Side-chain requirements of a minibinder against the enamine deaminase RidA

The surface covered by the binder on the bacterial enamine deaminase RidA (YjgF/YER057c/UK114 family) consisted almost entirely of loops, which presented a nonpolar patch with polar groups at its margins. Every structure and outcome described here was computed, and none was measured.

Target sequence: MNNKKVEYINPEGLFNSRAYSQVVTLSGNVKTIYIGGQNAINEEGRLVGQGDFELQTKQVLENLKIALVSQNASFNDVIKLNIYIVDGCDPAAGFKVFRETVGELKNPPLITVLKVAWLANPMCLIEIDAVAVVEE

Starting sequence of the 90-residue helical minibinder: GFTDEQVARMVRLYYRAFGAEEEADALLRSSAAERREALEAMLAIPRNNGIMRRHLMPYLRRAIAEEPDPGDREAARLFLEQLEEIERSQ

Structure prediction before any mutation:
């Protein structure tokens, strides 16, 4: 019997991928962490990686890490990522940067990836928001 | 070559075209070198994104016709010329 409060599930009847999970269930007391959309804007309010999709992706992931660490969490606690990529950029390049920056995860999160015409800041090429949970 | 003033005007026009003029403040306060690098990106991003290009180009045409400041009109004209070159090469 598994007493886990957080379960990542790939149910029969849905495609089974190593890159993402299909379902996550939460049972019992957890601390839920909602992280707002991160752009390639650093602490000083400056864009990192002007015109550079891969460098912007790396900065977004660093900002997500800062947000997670502030709540005593890591990327292994992430249950959901929403990824918004400006049209004209290669999503495969972003996935590669993700692997290089984050490394291997115990449990891949739920993932949605969309292409968009532009972001609120028109120099930004990627935005990622996340949900993480830690057991209390 | 564009002057530092022309580049700063193009930066402001780009952000204004997308309803984000206040987001330009950090870049406008930065070095002239950073703004020139930004202009390269502002030309490169629409090169690979036709929707952004087709939004930006009509905005620049209106700026050429309607901006009261001659420097802004000239910056818009120069910016539009660069985008038209990109479109011809597509």

Target residues W118, P122, M123 and L125 formed the nonpolar patch. The binder met it with Y14, Y15 and F18 from helix 1, M42 and I45 from helix 3, and I51, M52 and H55 from helix 4. Among the polar contacts, binder E34 formed a salt bridge with target R46, and binder N49 hydrogen-bonded to the backbone of target D87 and A117. In each round, edits were made to the best binder so far, termed the template.

1. The modeled complex suggested that Y14->T greatly loosened binding relative to the template. In helix 1, the tyrosine had rested against target P122 and M123 and hydrogen-bonded to the P122 backbone. With threonine, the binder could not be placed reliably, probably because so short a side chain could supply neither the ring's packing nor the reach for that bond.

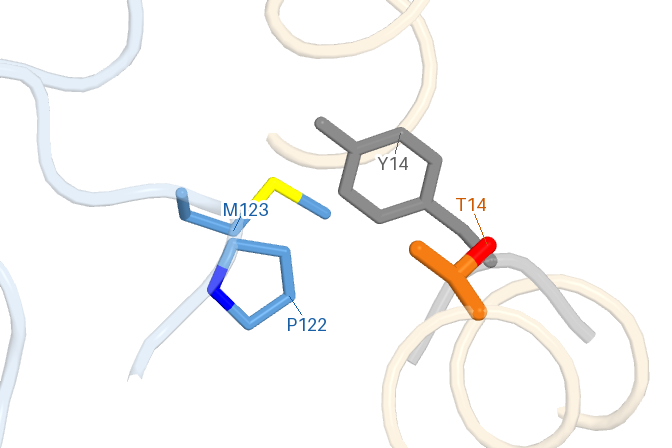
Y14->T beside target P122 and M123, with the old side chain in gray, the new one in orange and target residues in blue. These views use one predicted model apiece and draw its polar contacts as dashes; the description keeps to bonds found in a majority of the models.

2. The edit M52->R was a predicted regression from the template. Methionine in helix 4 had lain against target W118, whereas arginine found no lasting partner. Packing of binder I45 with target M123, and of binder N49 with target D87, also disappeared. A charged group appeared to be a poor substitute for a flexible nonpolar chain beside the indole ring.

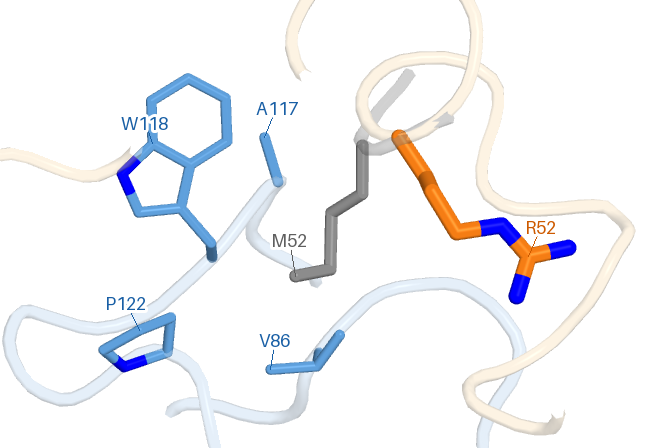
M52->R with target V86, A117, W118 and P122.

3. Benchmarked against the template, the I51->T variant ranked higher for predicted binding. Isoleucine in helix 4 had contacted target A117 and W118, while threonine retained only A117. A smaller, more polar residue may have suited this margin of the patch, although the contacts alone did not explain the gain. The edit was carried forward.

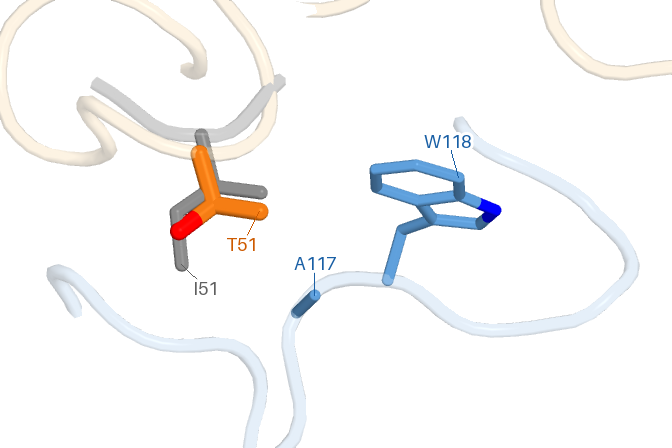
I51->T beside target A117 and W118.

4. For H55->N, the computed call was worse than the template. Both side chains met target W118 from helix 4, so the contact itself survived. The flat histidine ring may have matched the indole better than the smaller amide did.

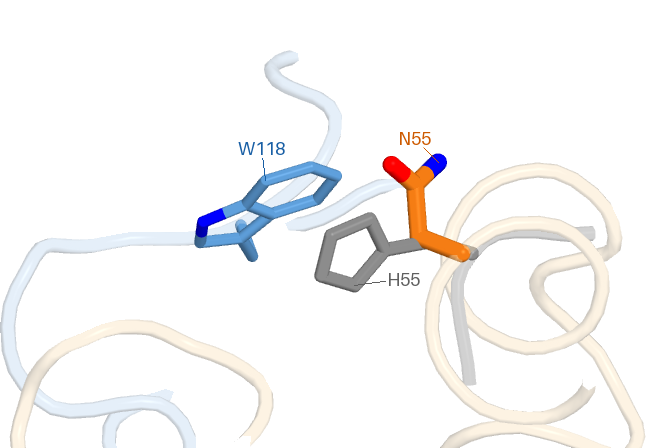
H55->N next to target W118.

5. When edited by I45->H, the binder was expected to bind much less strongly. Isoleucine in helix 3 had nestled against target M123 and L125, and the histidine variant yielded no dependable bound arrangement. A polar, planar ring was presumably ill suited to these two nonpolar side chains.

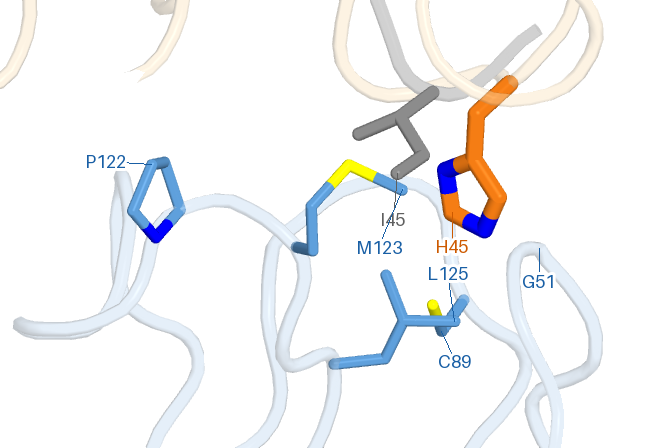
I45->H among target G51, C89, P122, M123 and L125.

6. The Y14->W variant lost predicted affinity. Tryptophan preserved the packing with target P122 and M123 but not the hydrogen bond to the P122 backbone, and a new contact between binder E23 and target N121 did not compensate. The penalty was milder than with threonine, suggesting that the aromatic ring and the hydroxyl of tyrosine each contributed.

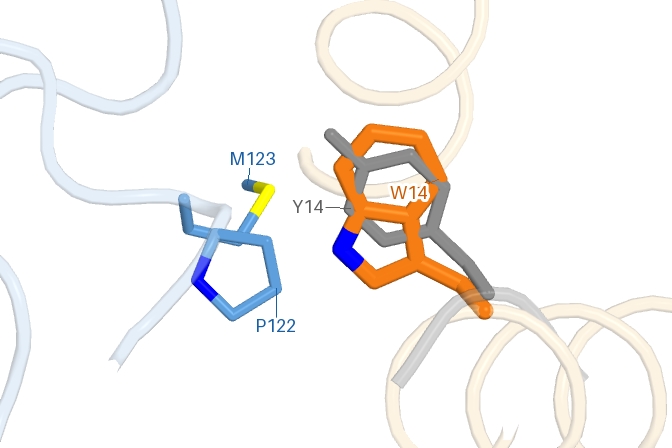
Y14->W beside target P122 and M123.

7. Modeling indicated that Y15->L + A26->D + T51->A loosened binding relative to the template. In helix 1, leucine kept the tyrosine's contact with target P122 but gave up M123. In helix 2, aspartate lost the alanine's faint contact with target G45, while alanine at position 51 only grazed target A117 and W118. Binder Y14 and E34 lost their hydrogen bonds to target P122 and Q50, respectively, and binder I45 parted from target M123. Contacts gained with target N121 and Q50 did not offset these changes. Thinner coverage of M123 was a plausible cause, but no single edit could be blamed.

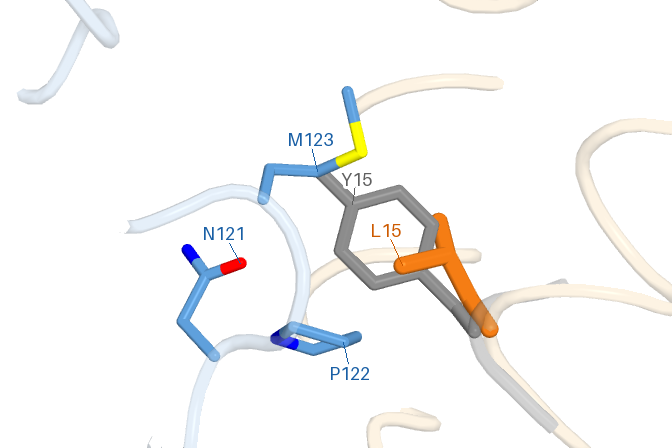
Y15->L with target N121, P122 and M123.

8. The edit I45->Q marked a large computed regression from the template. Glutamine still reached target L125 but no longer met M123. As with histidine, the result suggested that this site disfavored a polar group in place of a branched hydrocarbon.

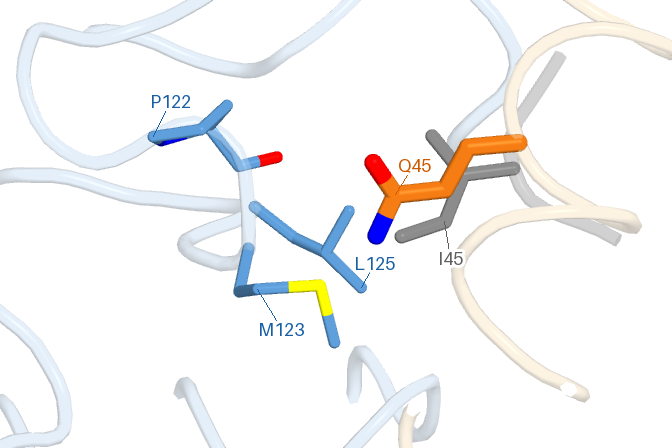
I45->Q beside target P122, M123 and L125.

9. Compared with the template, the A20->V + A41->E + N48->E variant ranked far lower for predicted binding. Binder A20, in a loop, had skimmed target A120 and P122, while A41 and N48 in helix 3 had sat against target Q50 and G88, respectively. No trustworthy placement emerged for the variant. Crowding at either alanine site, or a new negative charge near target D87, could have been responsible, but the edits were not tested separately.

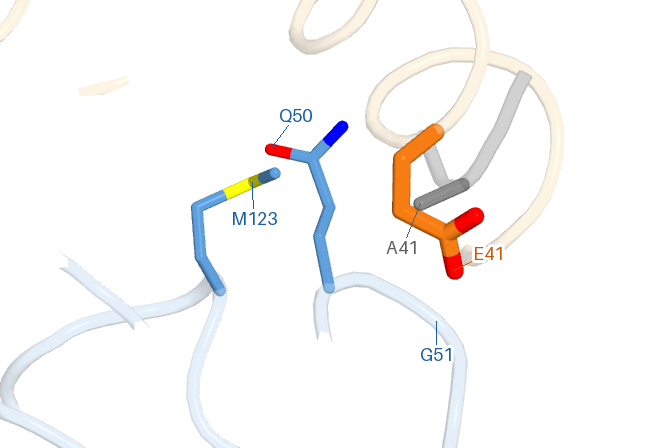
A41->E with target Q50, G51 and M123.

10. For M52->W, the prediction was far worse than the template. Methionine had fitted against target W118, but with tryptophan the binder's position became uncertain. The rigid double ring was probably too bulky for the available space.

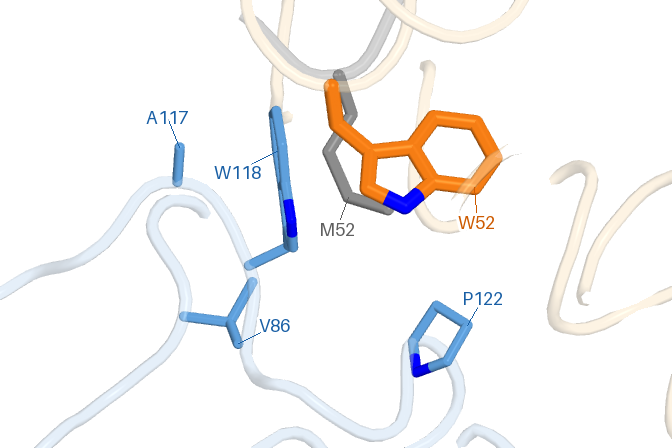
M52->W among target V86, A117, W118 and P122.

11. With A38->G, the binder was predicted to bind more strongly. Alanine and glycine alike made only glancing contact with target Q50 and M123 from helix 3, so the contacts offered no explanation. Removing the methyl group may have let the helix settle more comfortably, despite the usual cost of glycine to helix stability. The edit joined I51->T in the template.

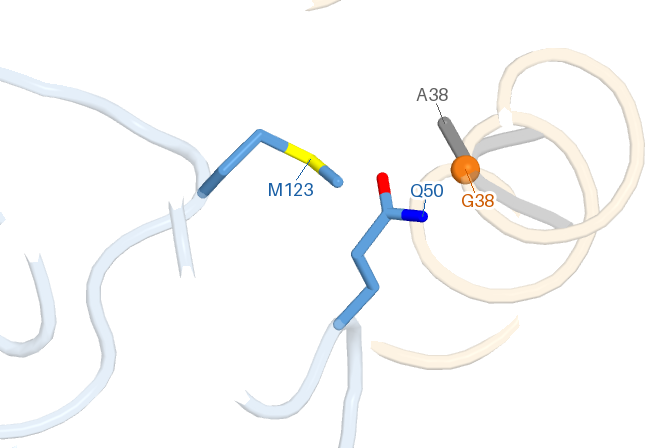
A38->G near target Q50 and M123.

12. The E23->Y + M52->F + H55->I variant lost modeled affinity. In helix 2, tyrosine lay against target A120 and N121, where glutamate had only brushed N121. Phenylalanine added target V86 and P122 to the existing W118 contact, isoleucine remained on W118, and binder T51 shifted from target A117 to W118. Broader contact thus did not bring a better prediction. The fit around W118 may have suffered, although the individual effects remained unresolved.

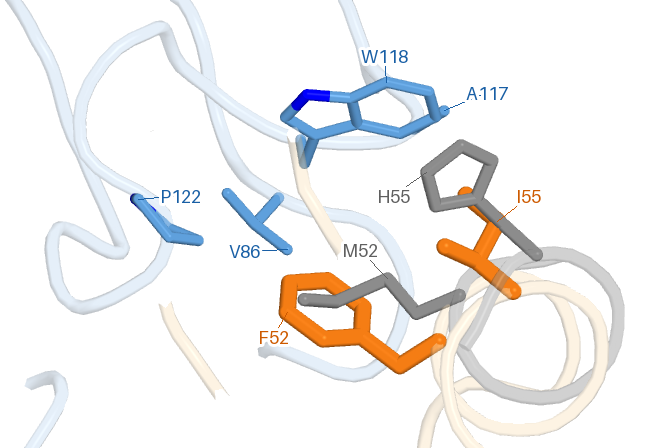
M52->F + H55->I with target V86, A117, W118 and P122.

13. The modeled complex suggested that I45->Y sharply loosened binding. Tyrosine retained target M123 and L125, reached G51, and hydrogen-bonded to the backbone of G51 and M123, but binder A41 lost its contact with target Q50. The large ring may have wedged helix 3 out of its preferred position, at a cost that the new bonds could not repay.

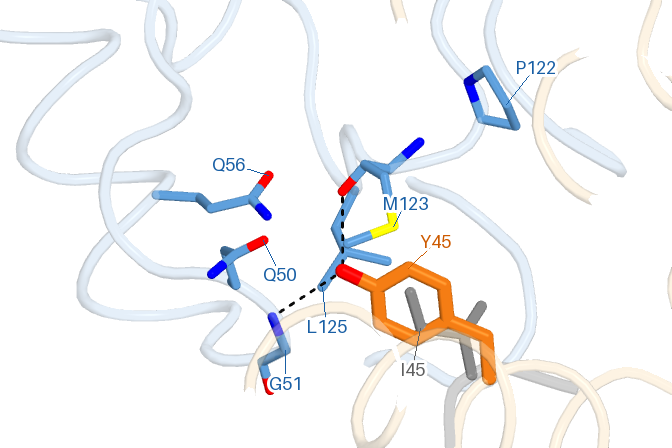
I45->Y among target Q50, G51, Q56, P122, M123 and L125.

14. The edit M52->V was a large predicted regression from the template. Valine still touched target W118, so a change of partner did not account for the result. Taken with the earlier replacements, this short, branched residue suggested that the site favored methionine's combination of length, flexibility and nonpolar character.

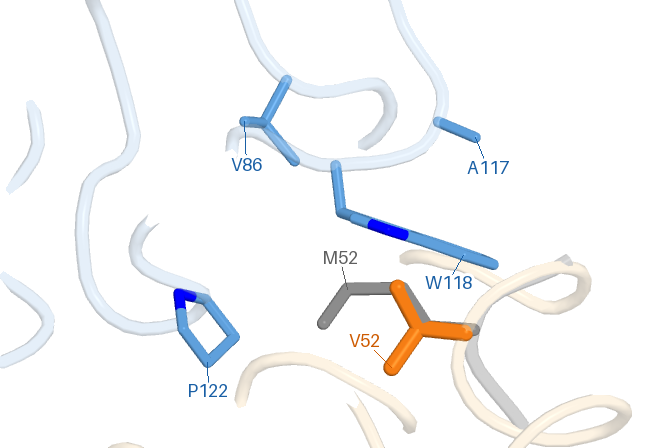
M52->V beside target V86, A117, W118 and P122.

15. Set against the template, the A44->G variant ranked about equally for predicted binding. Neither residue engaged the target consistently from this helix 3 position, which was in keeping with a neutral result. The template was left unchanged.

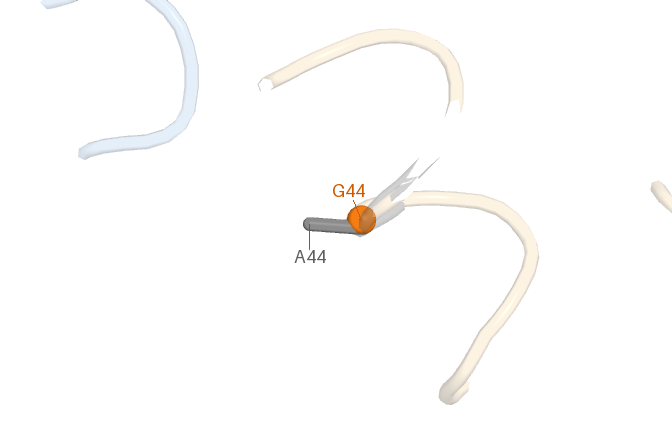
A44->G, with no target residue close enough to be drawn.

16. For G38->A + M42->Q + T51->A, the computed call was worse than the template. Position 38 stayed in marginal contact with target Q50 and M123, and glutamine took over methionine's contact with M123 from helix 3. Alanine at position 51 traded firm packing with target A117 for light contact with A117 and W118, and binder N48 left target G88. Reversing the favorable edit of round 11 probably contributed, but its effect could not be separated from the added polarity at position 42 or the shortening at position 51.

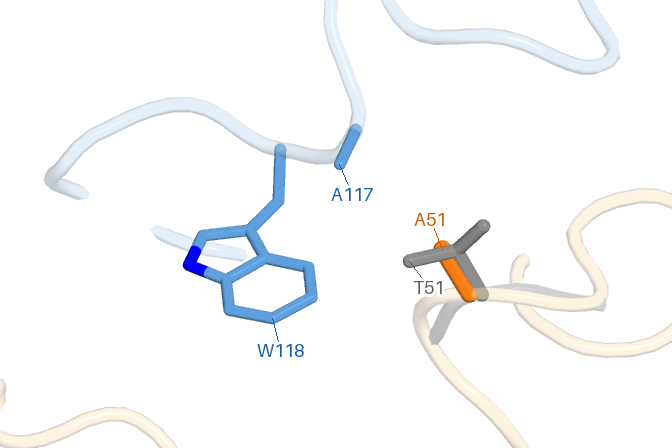
T51->A near target A117 and W118.

17. When edited by D25->Q + A44->G + P46->L, the binder was expected to bind more strongly. Position 25 in helix 2 and positions 44 and 46 in helix 3 had no persistent contact with the target before or after, and binder E37 lost its hydrogen bond to target Q50, so the contacts did not explain the gain. Glutamine and leucine generally favor helices more than aspartate and proline do, which may have steadied the fold. Because A44->G alone had been about neutral, one or both of the other edits were likely involved. All three were carried forward.

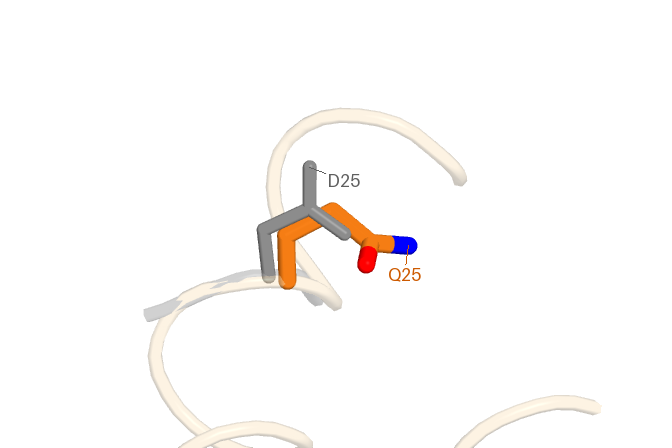
D25->Q, with no target residue near enough to be shown.

The best design was that of round 17. It carried D25->Q + A38->G + A44->G + P46->L + I51->T, ranked far above the starting design for predicted binding, and had an interface that was modeled with confidence.

Final sequence: GFTDEQVARMVRLYYRAFGAEEEAQALLRSSAAERREGLEAMLGILRNNGTMRRHLMPYLRRAIAEEPDPGDREAARLFLEQLEEIERSQ

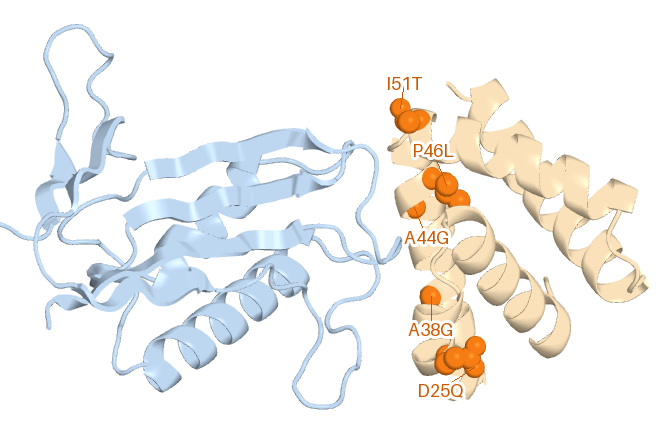
The final complex, with the target in pale blue, the binder in pale orange and side chains that differ from the start as orange spheres.

Overall, the predictions favored a binder that covered target W118, P122, M123 and L125 with closely fitted, largely nonpolar side chains. The clearest preferences on the binder were tyrosine at position 14, which combined ring packing with a hydrogen bond to the target backbone, isoleucine at 45 against M123 and L125, and methionine at 52 against W118. Histidine was preferred to asparagine at 55. Binder Y15, F18, A41, M42 and N48, together with the polar links from E34 and N49, also persisted in the final interface, although none was tested alone.

The predicted gains came from smaller residues at the binder's marginal contacts, threonine at 51 and glycine at 38, and from a set of helix edits away from the target. The predictions argued against polar or bulky replacements at 45, charged, aromatic or short branched residues at 52, and loss of the tyrosine at 14. They also favored preserving the close fit at the nonpolar patch over adding contacts with larger side chains.